Designing a minibinder against AdhR

The target is AdhR, a helix-turn-helix transcriptional regulator from Bacillota, and the sequence used here may cover just one domain. Its binding site is mostly helical, with nonpolar and aromatic side chains among polar and charged ones.

Target sequence: MYTVKEAARILEMSEHTIRYYTDCGLIPSLTRDKNKQRLFNQESMNWLKGIKILKECGMTIKEIKCYVSLSLQGDSTIEERYQYF

Starting binder, a helical protein of 69 residues: MKEVKEKLEKLEEKVSEDEAKRVLLAAIDYYILSSMGKGEKYKKLIEKRVSQYSEEKQEGFNEILEAIQ

Computed backbone of the complex, before any changes:
């Protein structure tokens, strides 16, 4: 498990940006410890990196929210996800 | 250096911007699914779709996926 500080170091992101993405609901597998601190496993780290890359390639936060929402619905949304972009 | 963006731009020179964006999303999906418990089924679905791409799009997918690392 990784803290926000560790995720920021590994992914070369600011802690502020990571907290912003999690507050926007962009990280489906996010968990918290007993002290309410954000914990990232490998799945949530991959989500963070994927979102960083999509943002760097010009996607808006709104577009990324749509992508994440469709991804959570599974196989039936694969075609819809690609049509949004 | 932003290697993924560079690979995306290279693909955009060969295909439309819309097609290149769809290839990018397929590569991102594939990368994210590598860590999920049901990831194998979804990876196979993406691999099947990618196998139907043109050679330029298949090359672009592979280059983008390698750059994500």
């Amino acid at each position: 498990m990784y803290t926000v500080k560790e995720a920021a170091r590994i992914l070369e992101m600011s802690e502020h940006t990571i907290r912003y993405y999690t507050d926007c609901g962009l990280i489906p597998s996010l968990t918290r410890d007993k002290n309410k601190q954000r914990l990232f496993n490998q799945e949530s780290m991959n989500w963070l990196k994927g979102i960083k890359i999509l943002k760097e390639c010009g996607m808006t936060i709104k577009e990324i929210k749509c992508y994440v929402s469709l991804s959570l619905q599974g196989d039936s949304t694969i075609e819809e996800r690609y049509q949004y972009f | 250096m932003k290697e993924v963006k560079e690979k995306l731009e290279k693909l955009e020179e060969k295909v439309s911007e819309d097609e290149a964006k769809r290839v990018l999303l397929a590569a991102i999906d594939y990368y994210i699914l590598s860590s999920m418990g049901k990831g194998e089924k979804y990876k196979k679905l993406i691999e099947k779709r990618v196998s139907q791409y043109s050679e330029e799009k298949q090359e672009g997918f592979n280059e983008i996926l390698e750059a994500i690392q």

At the outset, binder helix 2 lays L24, L25 and I28 over a patch that includes target I53, L54 and C57. Binder helix 1 also reaches target I53 and C57, while helix 3 meets the acidic target residues D75 and E79. Every structure and binding outcome here is computed, and none is measured. Replacements are always in the binder, and target residues are marked as such.

1. Problem: What happens when the starting design receives L24F, A26L and D29K? Solution: Predicted binding is essentially unchanged, so the starting design stays. F24 adds target I53 and F85 to its contacts, and L26 reaches target E79. K29 gives up the salt bridge to target R81 but hydrogen bonds to the backbone of target D75. The binder shifts, and its K41 loses a salt bridge to target D75, so gains and losses may cancel.

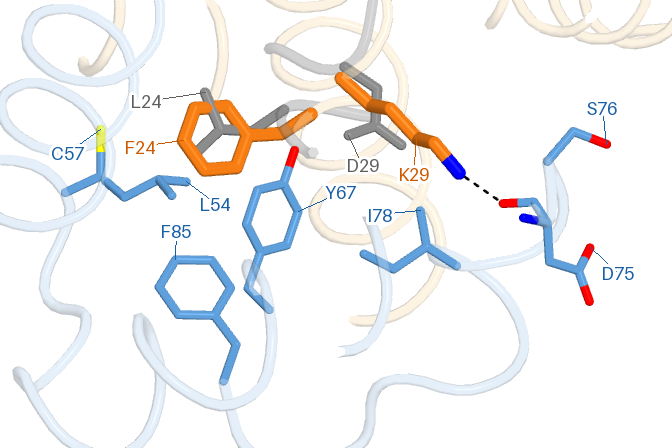
D29K and L24F near target L54, C57, Y67, D75 and F85, with old side chains gray, new ones orange and target residues blue. Dashes in these pictures mark polar contacts in a single prediction; the text follows the consensus of the predictions, so the two can differ.

2. Problem: How does the starting design respond to L8F and Y31F? Solution: Predicted binding is improved, and both replacements are carried forward. F8 rests on target C57, as leucine does. F31 loses the hydrogen bond to target N46 but still lies against target N46 and K49, and binder S35 gains contact with target N46. The tyrosine hydroxyl seems dispensable, although neither replacement can be credited alone.

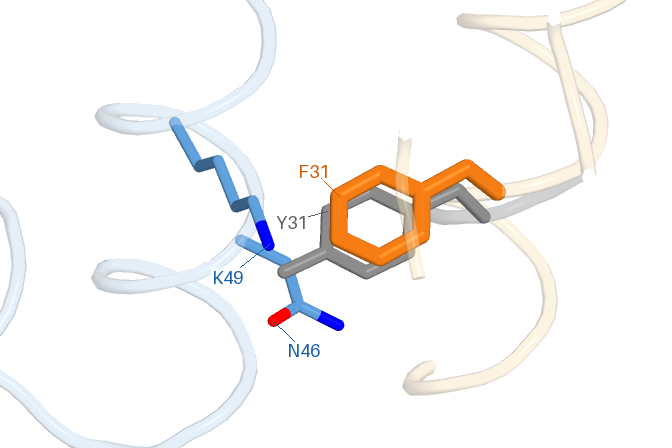
Y31F beside target N46 and K49.

3. Problem: What do V4W and D29L do to the best design so far? Solution: Predicted affinity decreases sharply, and the pair is dropped. W4 extends beyond target I53 to E56 and C57. L29 exchanges a hydrogen bond to target Y67 and a salt bridge to target R81 for contact with target F85. Binder R49 also loses its salt bridge to target E79. The new nonpolar contacts may not repay these polar losses.

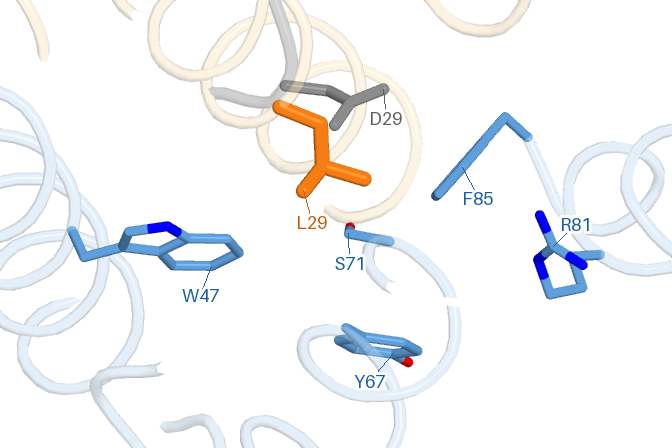
D29L among target W47, Y67, S71, R81 and F85.

4. Problem: Suppose D29L comes with L25V, A26L and S34A instead? Solution: This variant outperforms in silico and becomes the best design so far. The binder shifts, setting L29 against target W47 and V25 against target L54, M59, Y67 and V68. L26 only grazes target S71, and A34 has no lasting contact. Leucine suits a broad tryptophan ring, and its different partner here suggests that the value of D29L depends on its neighbours.

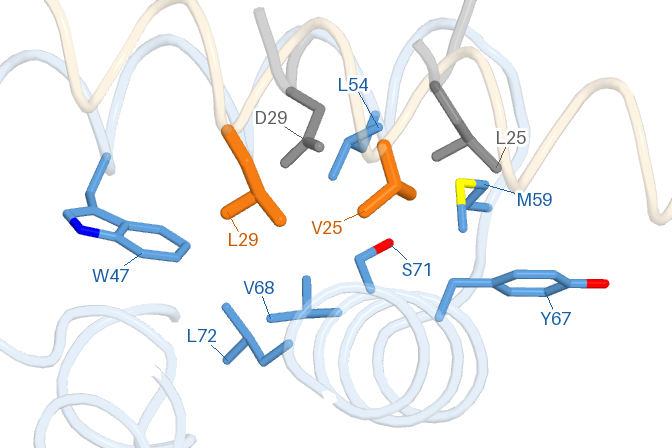
L25V and D29L with target W47, L54, M59, Y67 and V68.

5. Problem: What follows from D18N, K21M, L29F and L45D? Solution: Predicted binding is reduced, and the trial 4 design stays. N18 loses the hydrogen bond to target Y67, and M21 the salt bridge to target E63. As the binder moves, F29 leaves target W47 for Y67, S71, D75 and I78. D45 loses the contact with target D75, perhaps because the two acids repel.

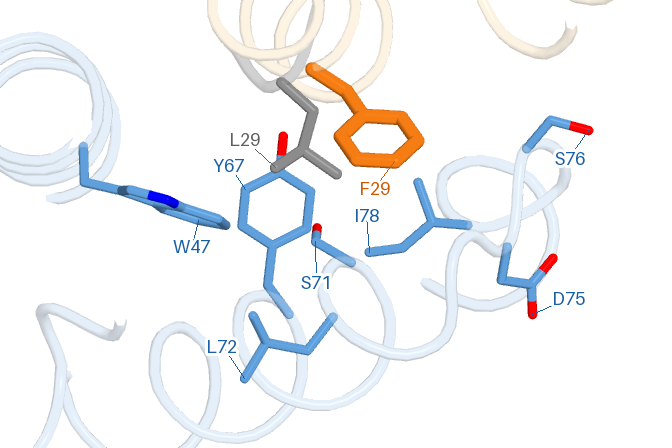
L29F among target W47, Y67, S71, D75 and I78.

6. Problem: How do I28L and F31N fare? Solution: By the model, this variant is less likely to bind, and it is set aside. L28 retains target G50, I53 and L54, but N31 no longer holds against target N46 and K49, and the binder shifts. A small amide probably cannot cover the surface that a phenyl ring does, though the altered branching at position 28 may also matter.

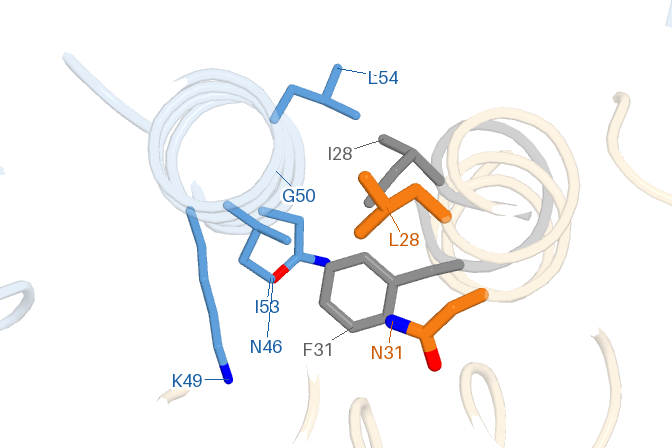
I28L and F31N facing target N46, K49, G50, I53 and L54.

7. Problem: What should we expect of R22Y, L29I, F31Y and R49Q? Solution: They are predicted to diminish binding greatly, and none is kept. Y22 spreads across target Y67, L70 and S71, but I29 trades target W47 for L72, and Y31 retains only target K49. Q49 loses arginine's hydrogen bonds to the backbone of target S71 and Q73, plausibly because it is shorter.

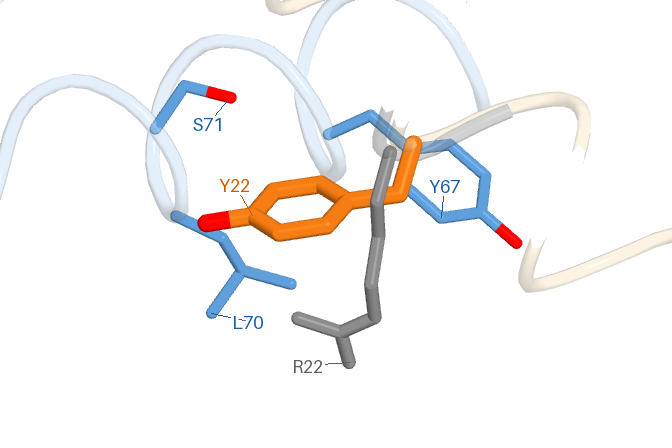
R22Y beside target Y67, L70 and S71.

8. Problem: Where do K21T, L24Q, V25I and R49E lead? Solution: Predicted affinity decreases steeply, and the set is discarded. The binder cannot be placed reliably, so only the old contacts offer clues. Binder K21 pairs with target E63, L24 covers target L54 and C57, and R49 bonds to the target backbone. Losing that charge pair, making a nonpolar contact polar and reversing a charge could each contribute.

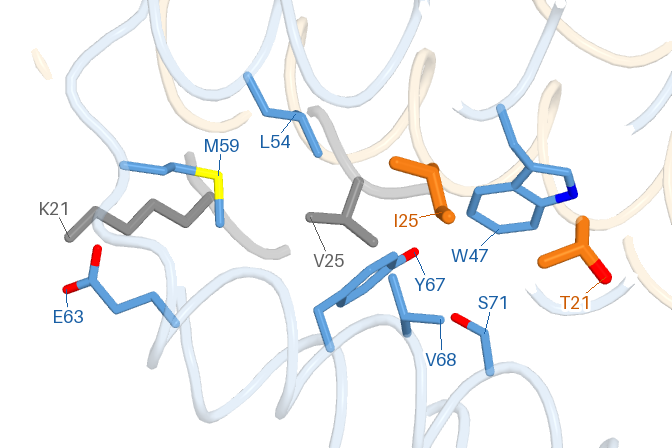
V25I and K21T with target L54, M59, E63, Y67 and V68.

9. Problem: What is the effect of V4E, F8E and L45I? Solution: The variant underperforms in silico by a wide margin and is dropped. I45 still meets target D75, but E4 and E8 lose their hold on target I53 and C57, respectively. Glutamate is costly to remove from water, which likely makes it a poor partner for this nonpolar patch.

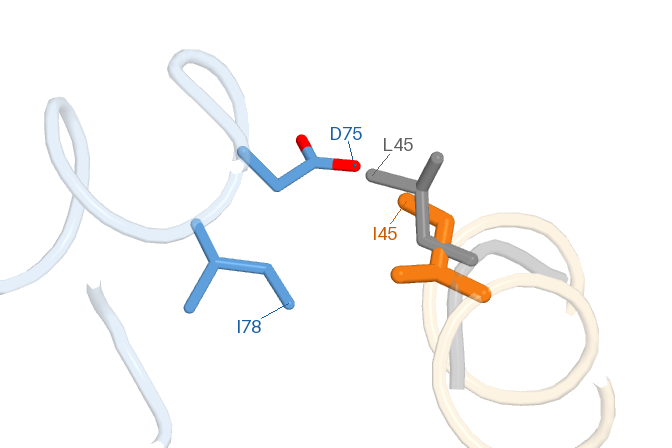
L45I beside target D75 and I78.

10. Problem: And if the replacements are K5G, F8G and K21R? Solution: Predicted binding is greatly reduced, so nothing is carried forward. No dependable arrangement of the complex emerges. Beforehand, binder K5 and F8 both lean on target C57. Glycine removes those side chains and tends to destabilize helices, a plausible cause, although the effect of K21R cannot be separated.

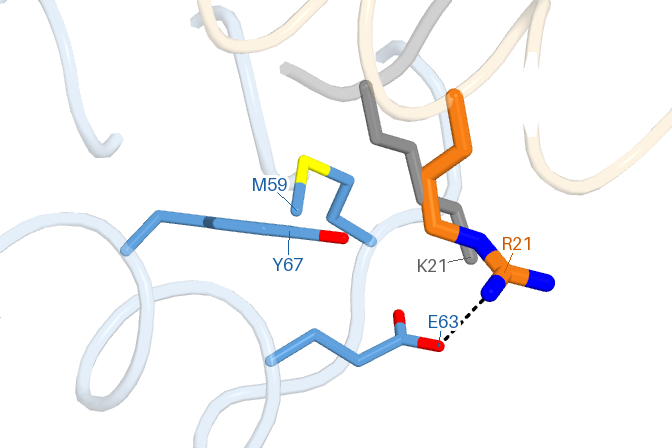
K21R near target M59, E63 and Y67.

11. Problem: How does the design take F8W, L24V and I32F? Solution: The model rates it far less likely to bind, and the trial 4 design stays. W8 reaches target I53, E56 and C57, while the shorter V24 loses target L54. F32 leaves target N46 and lies on target W47, G50 and L54. The binder shifts, suggesting that redistributing bulk disturbs the fit even when larger rings find new partners.

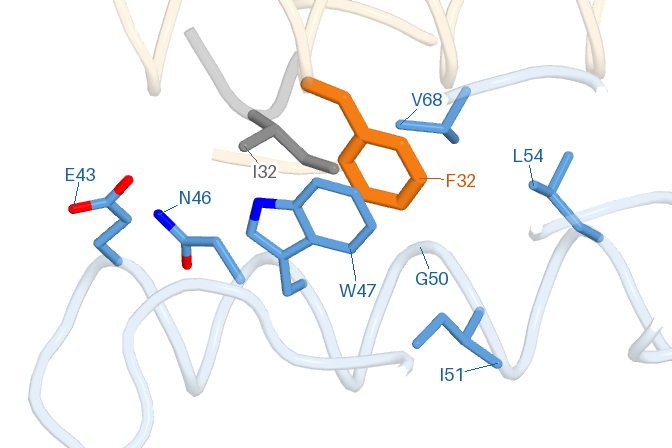
I32F among target N46, W47, G50 and L54.

12. Problem: What comes of D18V, R22Y, F31Q and I32M? Solution: Predicted affinity decreases heavily, and all four are dropped. The modelled placement is too uncertain to show new contacts. In the best design so far, D18 hydrogen bonds to target Y67, which a valine side chain cannot do. F31 and I32 together cover target N46, W47 and K49, where more flexible side chains may fit less well.

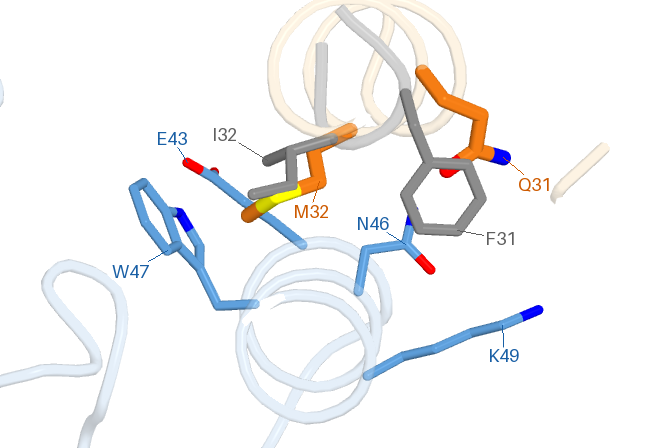
I32M and F31Q, overlaid on the earlier design's pose, with target E43, N46, W47 and K49.

13. Problem: What about V4H, K21Q, I32Y and R49N? Solution: Predicted binding is again much reduced, and the set is rejected. With no trustworthy model of the complex, the explanation is tentative. H4 and Y32 bring polar groups to positions that face target I53 and W47. Q21 cannot form the salt bridge to target E63, and N49 may fall short of the target backbone.

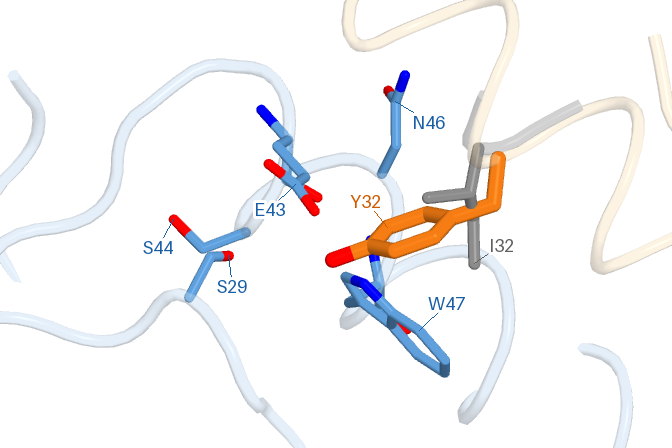
I32Y, overlaid on the earlier design's pose, near target E43, N46 and W47.

14. Problem: How do K21R, I28F, L29Y and F31W compare with the best design so far? Solution: They underperform severely in silico and are not kept. R21 preserves the salt bridge to target E63, and W31 stays on target N46 and K49. However, F28 loses target L54, and Y29 leaves target W47 for Y67, S71 and F85. Three enlarged side chains close together may force the accompanying shift of the binder.

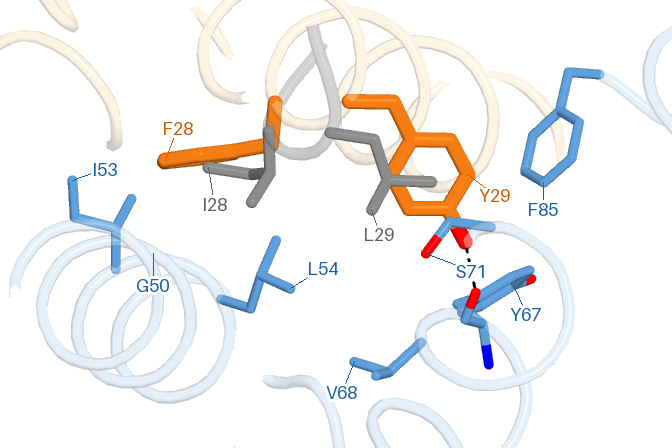
L29Y and I28F with target G50, I53, L54, Y67, S71 and F85.

15. Problem: What happens with V4W, L33Q and Q69S? Solution: Predicted affinity increases, making this the best design so far. Valine at position 4 meets only target I53, whereas W4 spans target I53, E56 and C57. The binder shifts, and its K2 gains a salt bridge to target E56, though it also nears the like charge of target K52. Positions 33 and 69 have no lasting target contact before or after. The broad ring is thus a plausible contributor, but it is not tested alone, and it also features in the loss of trial 3.

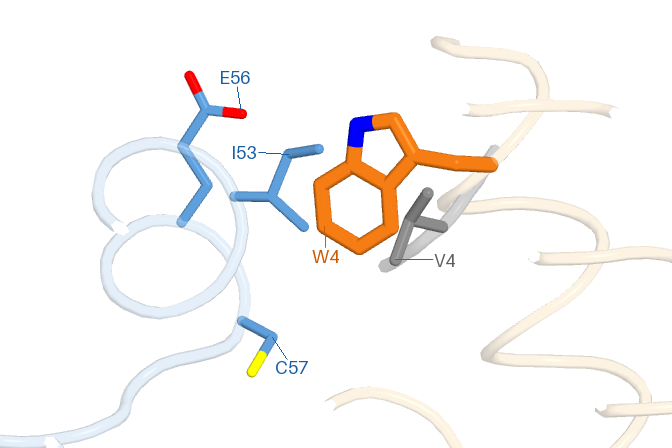
V4W against target I53, E56 and C57.

16. Problem: What do L26R, K41A and I46F do to this design? Solution: They are predicted to diminish binding, so the trial 15 design stays. There, L26 lies on target Y82 and F85, and I46 also meets target Y82. In the shifted variant, R26 merely brushes target S71, and F46 target I78. Position 41 has little contact to lose, so leaving the target's aromatic rings seems the likelier cost.

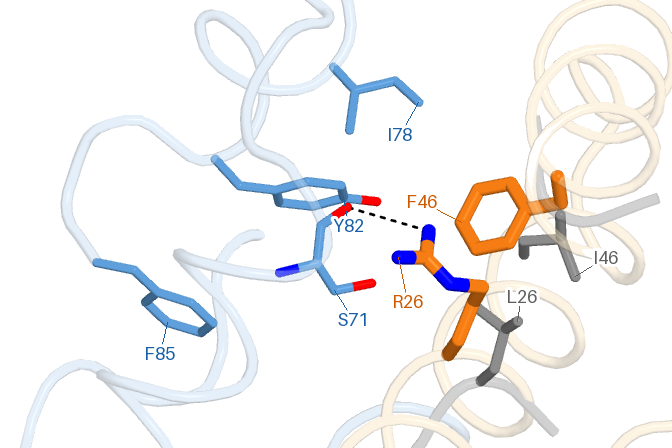
L26R and I46F near target S71, I78, Y82 and F85.

17. Problem: How does the design fare with W4M, F8I and R49S? Solution: It is much less likely to bind, by the model, and the replacements are dropped. M4 retains target I53 but loses target E56 and C57, while I8 still touches target C57. S49 gives up a hydrogen bond to the backbone of target Y82, along with contacts to target Y82, Q83 and F85. Smaller side chains probably loosen helices 1 and 3 together.

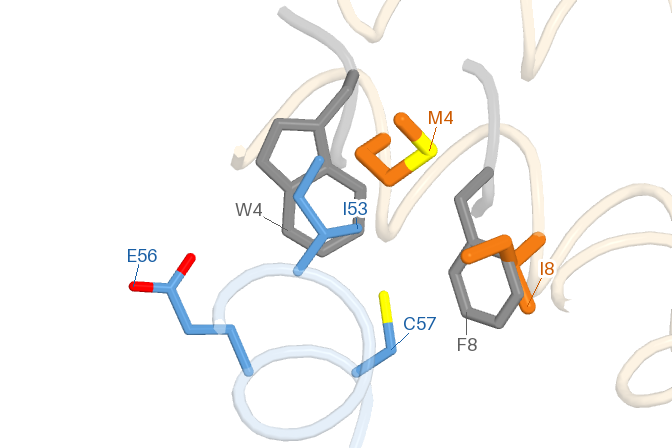
W4M and F8I beside target I53, E56 and C57.

18. Problem: What results from W4P, F8Y, F31Y and R49A? Solution: Predicted binding is reduced, and none is retained. Y8 stays on target C57, and Y31 gains a hydrogen bond to target N46. Against this, P4 reaches only target I53, and A49 loses arginine's contacts around target Y82. Proline may also disturb helix 1. The contacts do not explain why this loss is milder than in trial 17.

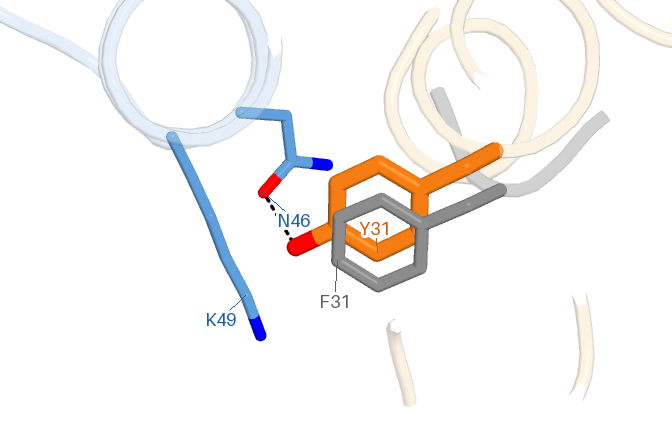
F31Y beside target N46 and K49.

19. Problem: What is the effect of K41R, L45Y and K48H? Solution: Predicted affinity decreases sharply, and the set is discarded. R41 gains a salt bridge to target D75, Y45 retains target I78, E79 and Y82, and H48 loses only a faint touch on target E79. These local contacts do not explain the outcome. Farther away, binder W4 loses target C57 and binder V25 loses target L54, which may signal a poorer overall fit.

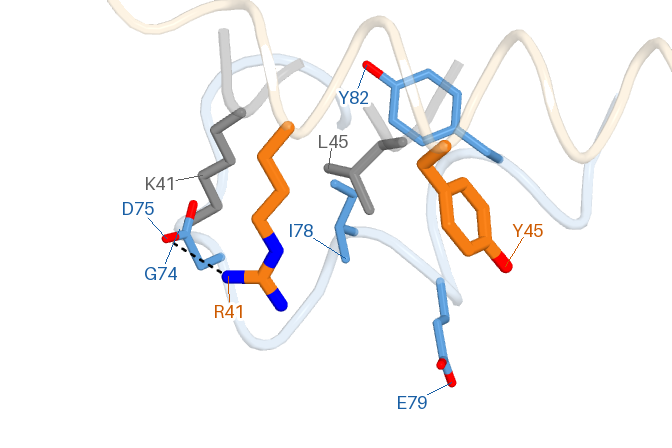
L45Y and K41R with target G74, D75, I78, E79 and Y82.

The overall best is the trial 15 design, which carries V4W, L8F, L25V, A26L, D29L, Y31F, L33Q, S34A and Q69S. Its predicted binding is greatly improved over the start, and its interface is modelled with confidence.

Final sequence: MKEWKEKFEKLEEKVSEDEAKRVLVLAILYFIQASMGKGEKYKKLIEKRVSQYSEEKQEGFNEILEAIS

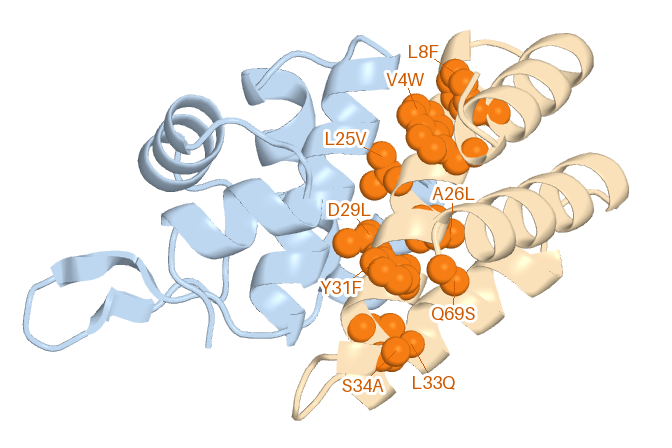
The whole final complex, with the target pale blue, the binder pale orange and side chains that differ from the start as orange spheres.

What, then, does this target want from a binder? Replacements always come in groups here, so each preference is an inference. The predictions favor a nonpolar face of moderate bulk on binder helix 2. L24, V25 and I28 cover the patch around target L54, L29 and I32 meet target W47, and L26 lies on target Y82 and F85. Binder F31 adds a phenyl ring against target N46 and K49.

Around that face, the predictions favor aromatic W4 and F8 near target C57, and aliphatic L45 and I46 against target Y82. They also favor the long binder R49, which can reach the target backbone. Every variant that replaces it underperforms in silico.

The predictions disfavor acids or glycine on the contact face of helix 1, polar amides at binder positions 24 and 31, and aromatic rings at 28, 29 and 32. A new hydrogen bond or salt bridge does not ensure a predicted gain. As V4W and D29L show, one replacement can belong to both a loss and a gain, so it is best judged alongside its companions and the fit of the whole binder.